Researcher: A histidine on an arginine-rich helical surface marks this site on a hemerythrin-like domain-containing protein from Betaproteobacteria.

The target is: MKRTEALAGLSREHHGALVMAQRIAAGALSPADLGRRFDRELNPHFLAEERFLLPFLERAGAAALAERTRHEHDEMRRLAAAVEEGDADALASFGIALREHVRFEERELFVAVEALLKPESLRELGQCLTASS

The starting 94-residue minibinder is: SIERLKSKFKDTLDFMKVIYGNSAPDLDAKNQKLKSDLNNAKTLAEVEKVIKEAQEVAKEVRKAFPGKADDVDDLEDMLRILMYELEALEKANQ

Modelled complex:
């Protein structure tokens, strides 16, 4: 199945996120490395989705998907903060949450975007995401 | 770039190794062949062929390690996302 161009950049970032989740599960990513990658890669990805993607879904009648996305982003922010404060269990929980979140976005959220947004809205979304990058 | 795509693909094949570990020499031989073919690939068409072969090996890993189905799901997602990136690069080269 082909990914719409508007989402291609976000989808490419999901590969690195899955690698990160698997390194956490293997005990191969330190809390400090997680903190750096969260601040530089994951949180900016979440913010772009929240600012530019989720409002289109809300206007298209998919507010429940937007709410789930925000909730999962906030849960991962909470876990990342706990890791920074030395909570070792939060690191493992973050890895699980991240892999499940990427699955949700690739298999459900992005599929819904592709099904629900009109071509004009997809083009506008793609412009917003490209400009913000 | 094709080199960035190949680098991500190498990470994906390293993860495949993590899934089957040290107890599957036949799968390891296939993974090493995938790594060699990837290293030698110079065109997007050649990389695409290796991705498709890796998708077939992932099915074998799933069959051999049913307790690792969640990990294989992630492996399959990684391979699908590599295919998305390859398709974007092909469009850029038209």
């Amino acid at each position: 199945m082909k990914r719409t161009e508007a989402l291609a950049g976000l989808s490419r970032e999901h590969h690195g996120a899955l690698v990160m989740a698997q390194r956490i599960a293997a005990g191969a990513l330190s809390p400090a490395d997680l903190g750096r990658r969260f601040d530089r890669e994951l949180n900016p990805h979440f913010l772009a989705e929240e600012r530019f993607l989720l409002p289109f879904l809300e206007r298209a009648g998919a507010a429940a998907l937007a709410e789930r996305t925000r909730h999962e982003h906030d849960e991962m922010r909470r876990l990342a903060a706990a890791v920074e404060e030395g909570d070792a269990d939060a690191l493992a929980s973050f890895g699980i949450a991240l892999r499940e979140h990427v699955r949700f976005e690739e298999r459900e959220l992005f599929v819904a975007v592709e099904a629900l947004l009109k071509p004009e809205s997809l083009r506008e979304l793609g412009q917003c995401l490209t400009a913000s990058s | 770039s094709i080199e960035r795509l190949k680098s991500k693909f190498k990470d994906t094949l390293d993860f495949m190794k993590v899934i089957y570990g040290n107890s599957a020499p036949d799968l390891d031989a296939k993974n090493q062949k995938l790594k060699s073919d990837l290293n030698n690939a110079k065109t997007l068409a050649e990389v695409e062929k290796v991705i498709k072969e890796a998708q077939e090996v992932a099915k074998e890993v799933r069959k051999a390690f049913p307790g690792k189905a969640d990990d294989v799901d992630d492996l399959e997602d990684m391979l699908r996302i590599l295919m998305y990136e390859l398709e974007a690069l092909e469009k850029a080269n038209q």

Modeller: Every structure and binding effect here comes from computation, not experiment. Binder helices 1 and 4 meet around that histidine, target H15.

Researcher: Would the binder bind better or worse after D73N, L82F and E87I? On helix 4, D73 grazes target R103 and R107, L82 rests against H15, and E87 brushes K2.

Modeller: Worse, by prediction. F82 still meets target H15, but I87 has no lasting contact and binder D70 loses its salt bridge to target R103. Removing two acids may suit this basic surface poorly, though no change is isolated.

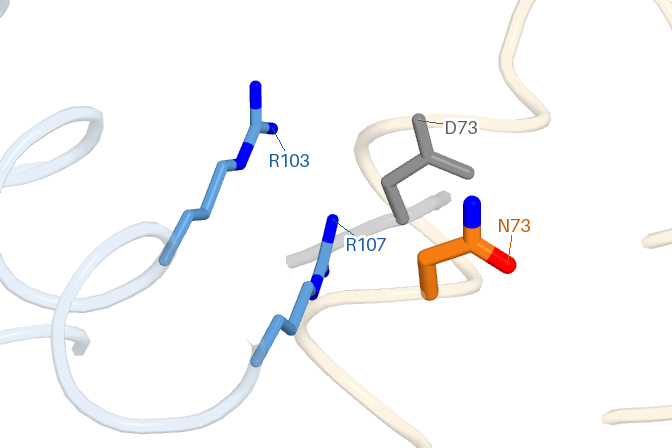
Binder D73N near target R103 and R107, with the old side chain gray, the new one orange and target residues blue. Only one of the repeated predictions is pictured each time, with dashes for its possible hydrogen bonds; the discussion ignores those that don't recur across predictions.

Researcher: Evaluate the effect of K8I on affinity. This helix 1 lysine lies against target H15.

Modeller: Predicted affinity decreases. Isoleucine keeps that contact, so the interface offers no clear explanation.

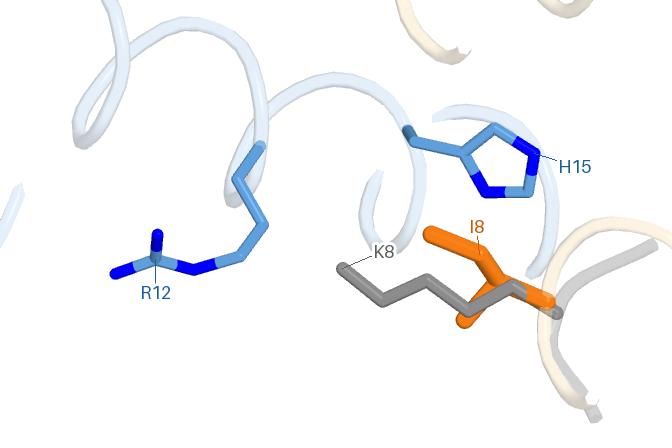
Binder K8I with target R12 and H15.

Researcher: After M78I, L82H and E87D, is binding more or less avid? M78 touches target H15, L18 and V19, L82 meets H15, and E87 skims K2.

Modeller: Less avid, the model suggests. H82 and D87 keep similar contacts, while I78 misses target V19. Branched isoleucine may lack methionine's reach, but any of the three could be responsible.

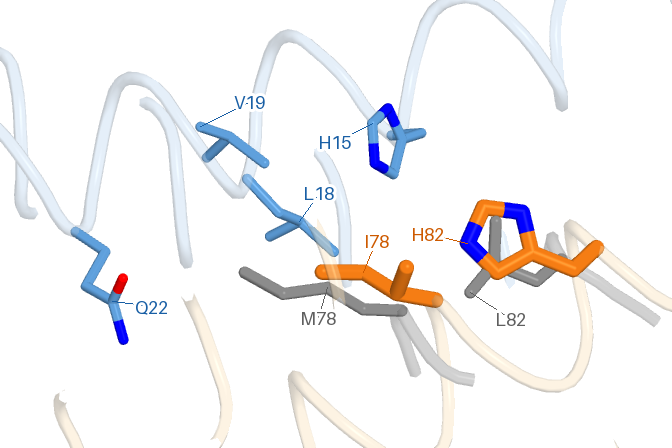
Binder M78I and L82H with target H15, L18, V19 and Q22.

Researcher: Does D71A undermine what the starting design does well? D71, on helix 4, forms a salt bridge with target R99.

Modeller: No, it is predicted to keep pace. Alanine gives up the bridge, perhaps cheaply because binder D74 also pairs with that arginine. The starting design remains the current lead.

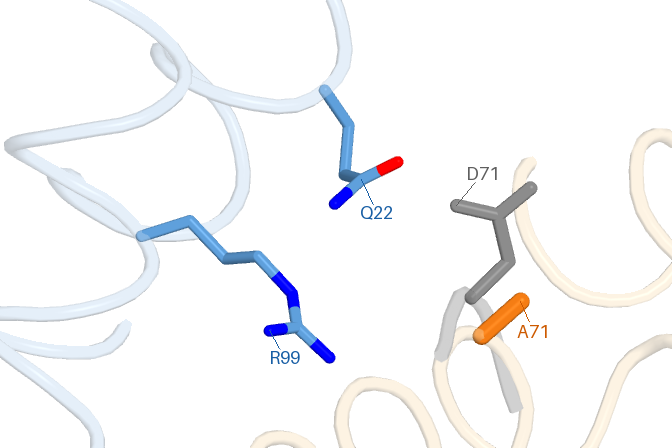
Binder D71A with target Q22 and R99.

Researcher: Good or bad for binding: E85H? This helix 4 glutamate leans on target R12.

Modeller: Good, as modelled, and this mutant becomes the current lead. Histidine keeps the contact and hydrogen-bonds to the R12 backbone, while binder R80 trades an unfavorable approach to target R107 for a salt bridge with target E106. Both could contribute.

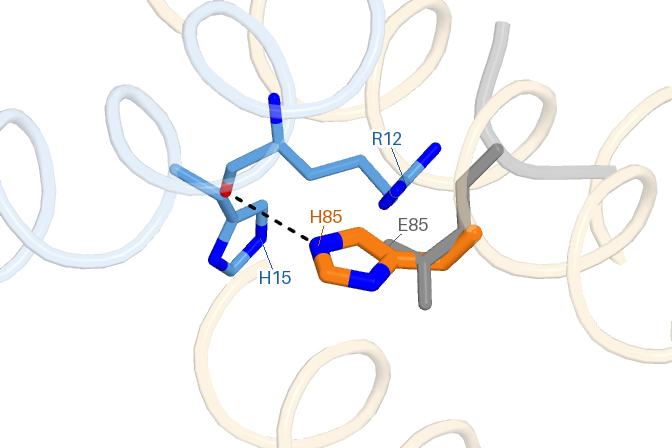
Binder E85H with target R12 and H15.

Researcher: Would binding be better or worse after D74F? On helix 4, D74 pairs with target R99 and R103.

Modeller: Far worse, the prediction says. The ring contacts target A21, Q22 and R99, but both salt bridges vanish, as do those from binder D11 and D71. Its bulk probably disturbs the surrounding fit.

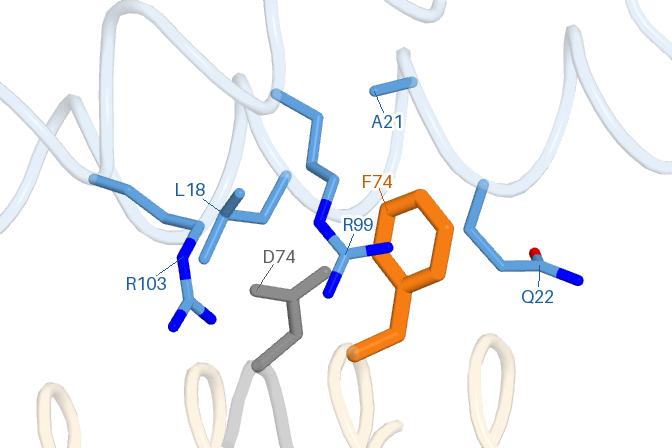
Binder D74F with target L18, A21, Q22, R99 and R103.

Researcher: Evaluate V47I, at a helix 3 position with no persistent target contact.

Modeller: Computed affinity increases, and the change is kept. Isoleucine makes no lasting contact either, so the interface doesn't explain the gain.

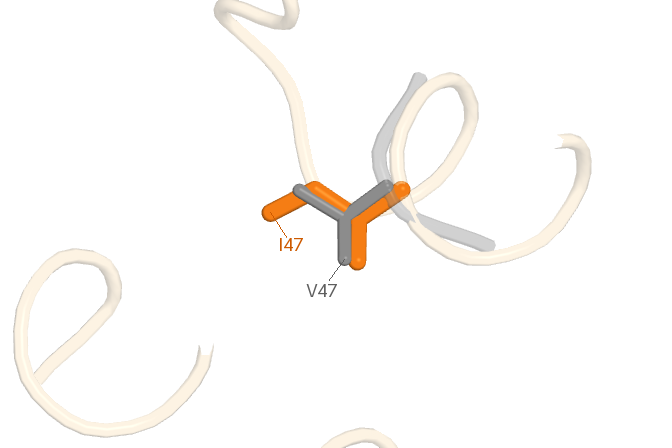
Binder V47I, with no target residue near enough to show.

Researcher: After D71E, does it bind more or less avidly? D71 still pairs with target R99.

Modeller: Less avidly, in the model. Glutamate loses that pairing despite keeping the charge, and binder R80 loses its bridge to target E106. Since alanine is tolerated in the starting design, the longer chain may matter more than the missing R99 bridge.

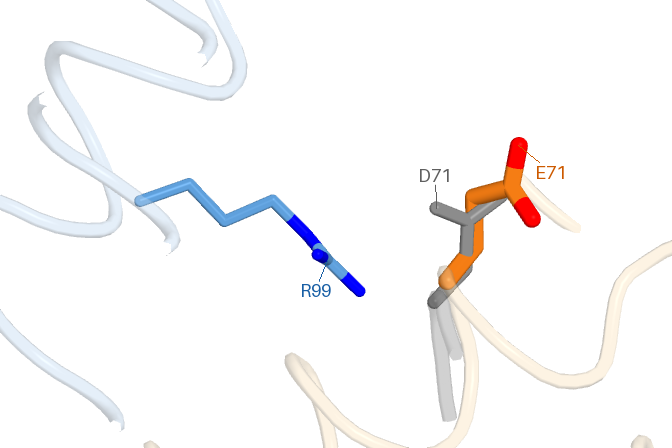
Binder D71E with target R99.

Researcher: Does F15S undermine the current lead? This helix 1 ring sits against target Q22.

Modeller: Yes, predicted binding weakens. Serine hydrogen-bonds to Q22, but a small polar group probably cannot replace the ring's broad packing surface.

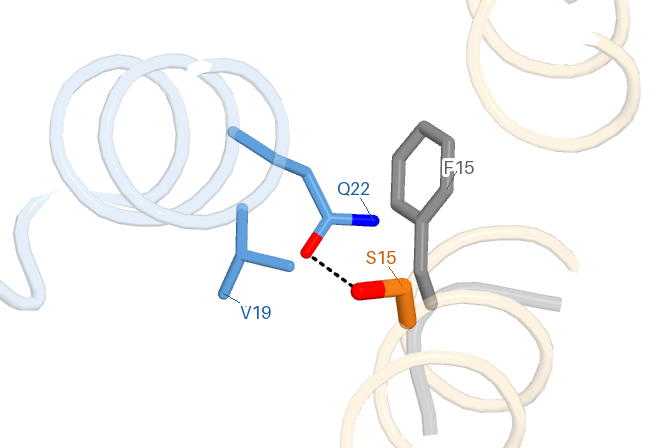
Binder F15S with target V19 and Q22.

Researcher: Good or bad: I81F? On helix 4, I81 touches target R12, H14 and H15.

Modeller: Good, by prediction, so it is carried forward. Phenylalanine spans target S11, H14, H15 and E106. A flat ring plausibly fills the space beside the histidines better, even though binder H85 loses its hydrogen bond to the target backbone.

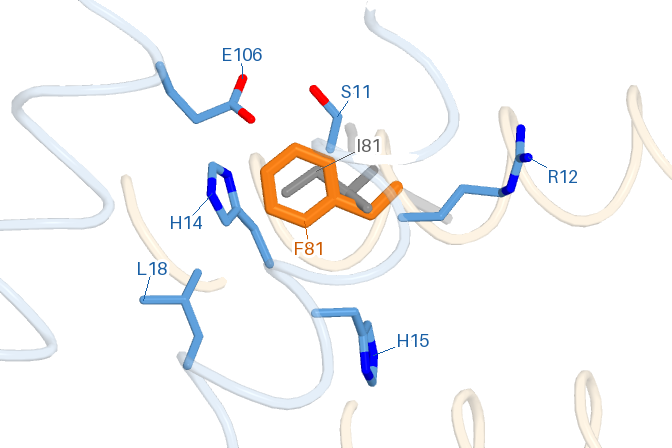
Binder I81F with target S11, H14, H15 and E106.

Researcher: Better or worse after K91L? This helix 4 lysine has a salt bridge to target E5.

Modeller: Neither; binding is expected to be similar, and the current lead stands. Leucine only grazes E5, suggesting that the bridge adds little.

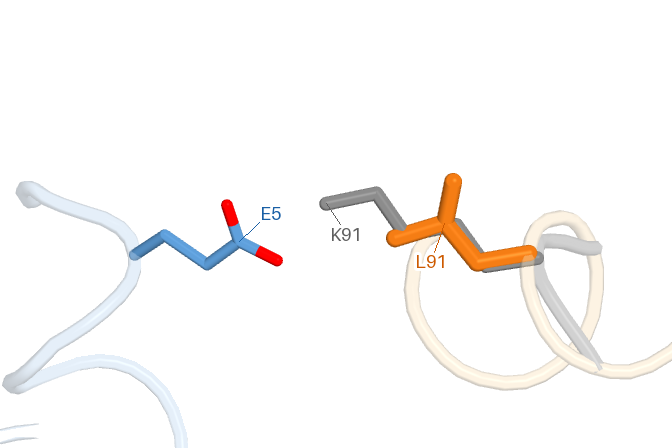
Binder K91L with target E5.

Researcher: What does F9L do to affinity? F9, on helix 1, has no stable target contact.

Modeller: No effect is discernible in the prediction. Leucine also stays out of the interface, which probably explains it. The change is not kept.

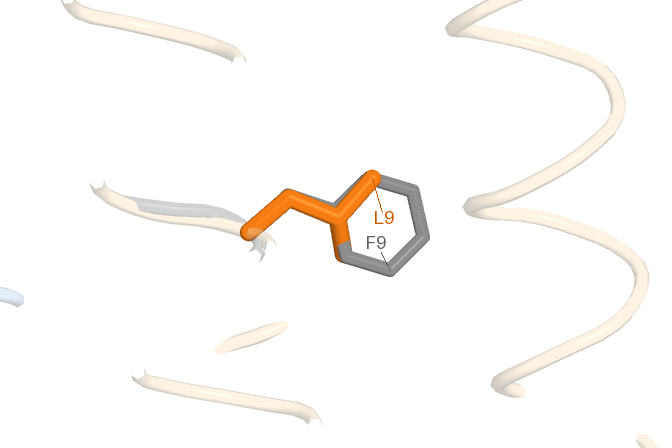
Binder F9L, with no target residue near enough to show.

Researcher: More or less avid after D11I, D74Q and F81N? D11, on helix 1, pairs with target R23, D74 with R99 and R103, and F81 covers the patch around H14 and H15.

Modeller: Far less avid, as computed, and the binder sits differently. I11 and Q74 have no regular partners, and N81 just brushes target A81. Losing salt bridges and aromatic packing together probably unseats it, though the blame cannot be divided.

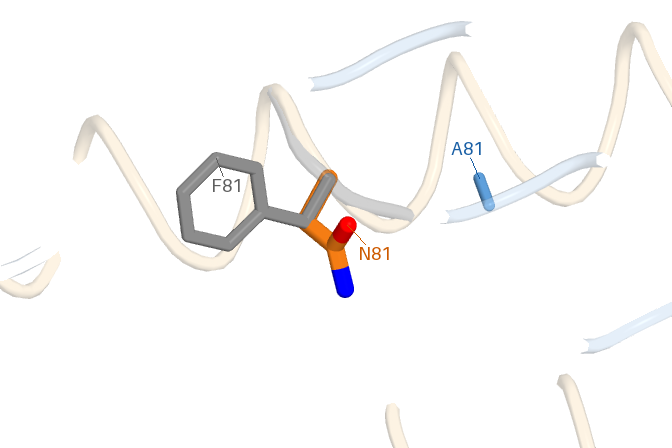
Binder F81N near target A81, with the old binder laid onto the new pose.

Researcher: Do A69S, D74A and H85D undermine the current lead? All lie on helix 4: A69 has no consistent partner, D74 bridges target R99 and R103, and H85 rests on target R12.

Modeller: No, they are predicted to build on it, and all three are kept. S69 remains unengaged, A74 nestles against target L18, and D85 adds a salt bridge to R12. Binder E87 also pairs with target K2. No single change earns the credit, but the charge at 74 looks dispensable here, supporting bulk as the trouble with D74F.

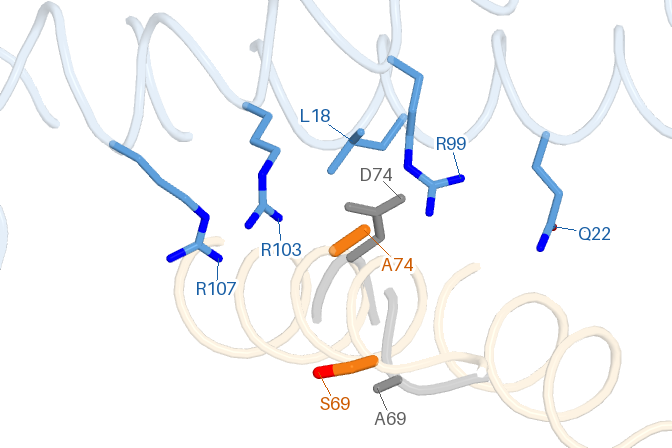
Binder D74A and A69S with target L18, Q22, R99, R103 and R107.

Researcher: Good or bad: D70N? This helix 4 aspartate pairs with target R103.

Modeller: Neither, in the model, so D70 stays. Asparagine hydrogen-bonds to target R99 instead, which may offset the lost bridge.

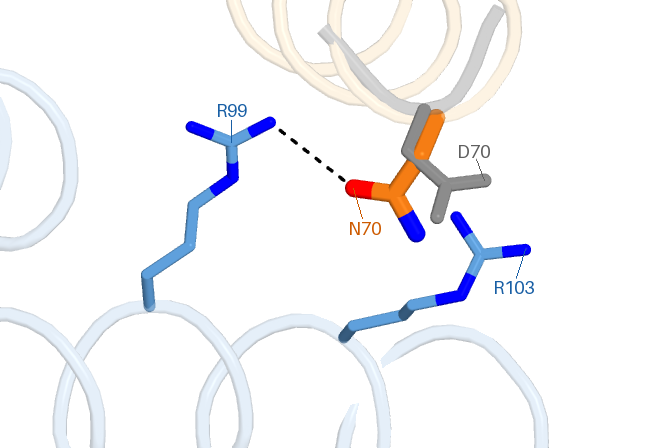
Binder D70N with target R99 and R103.

Researcher: Would it bind better or worse after Y84E? This helix 4 tyrosine lies across target R3, S11 and R12 and hydrogen-bonds to the R3 backbone.

Modeller: Worse, according to the prediction. Glutamate keeps the hydrogen bond and the R12 contact but loses the packing against R3 and S11. The ring's surface seems worth more than a negative charge, even among arginines.

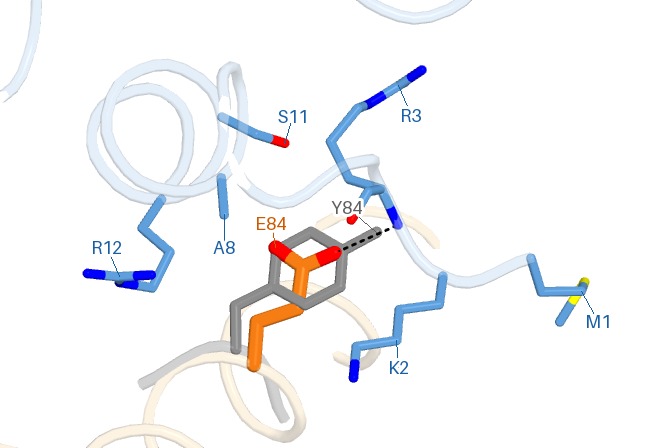
Binder Y84E with target R3, S11 and R12.

Researcher: Evaluate D14E. On helix 1, D14 hardly reaches target Q22.

Modeller: Predicted affinity is about the same, leaving the current lead in place. Glutamate is just as marginal a neighbor of Q22, so its extra length apparently adds nothing.

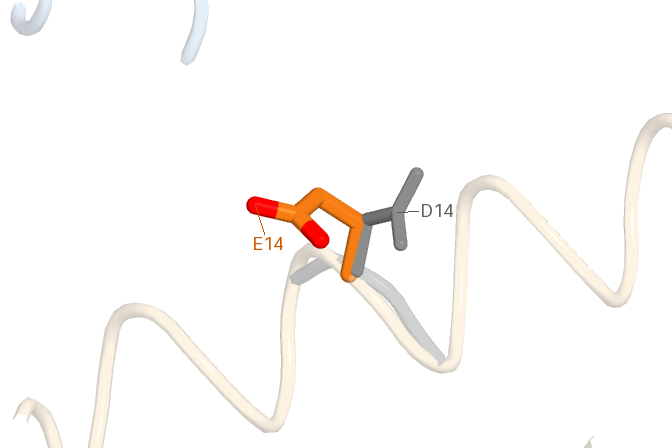
Binder D14E, with no target residue near enough to show.

Researcher: More or less avid after A88E? This helix 4 alanine lightly touches target R12.

Modeller: Apparently neither; modelled binding looks unchanged, and alanine stays. Glutamate forms a salt bridge with R12 but also approaches target E5, so attraction and repulsion may cancel.

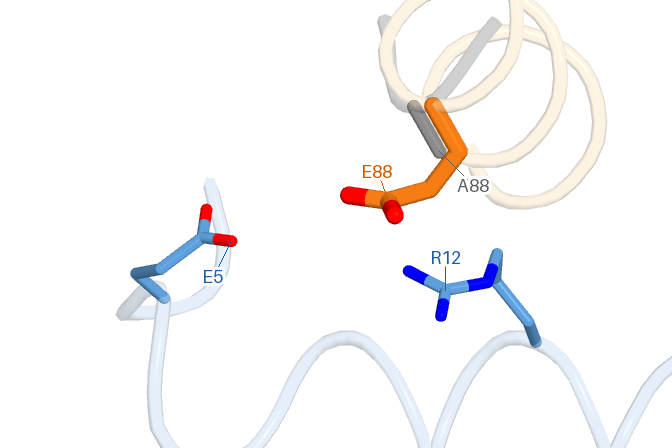
Binder A88E with target E5 and R12.

Researcher: Which design is best overall?

Modeller: The one carrying V47I, A69S, D74A, I81F and E85D. It is predicted to bind far better than the start, with a confidently modelled interface.

Its sequence is: SIERLKSKFKDTLDFMKVIYGNSAPDLDAKNQKLKSDLNNAKTLAEIEKVIKEAQEVAKEVRKAFPGKSDDVDALEDMLRFLMYDLEALEKANQ

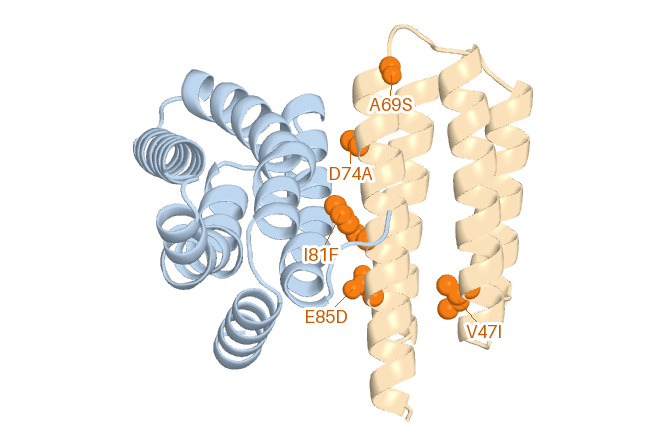
The final complex, with the target pale blue, the binder pale orange and side chains that differ from the start as orange spheres.

Researcher: What does this target want from a binder?

Modeller: The predictions favor a hydrophobic center around target H15, made of binder M78, L82 and an aromatic ring at 81. They favor two more binder rings: F15 against target Q22, and Y84 across target R3, S11 and R12. Away from the interface, they prefer isoleucine to valine at binder position 47.

Around that center, the favored design sets short acids against arginines: binder D11 with target R23, D71 with R99, D70 and D73 with R103, D77 with R107, and D85 with R12. Not every bridge is needed, since binder positions 70, 71 and 91 can each lose their charge, and alanine fits at 74 alongside its companion changes.

The predictions argue against a bulky ring at binder position 74, glutamate at 71 or 84, serine at 15, isoleucine at 8, and removing the acids at 11 and 74 together with the ring at 81.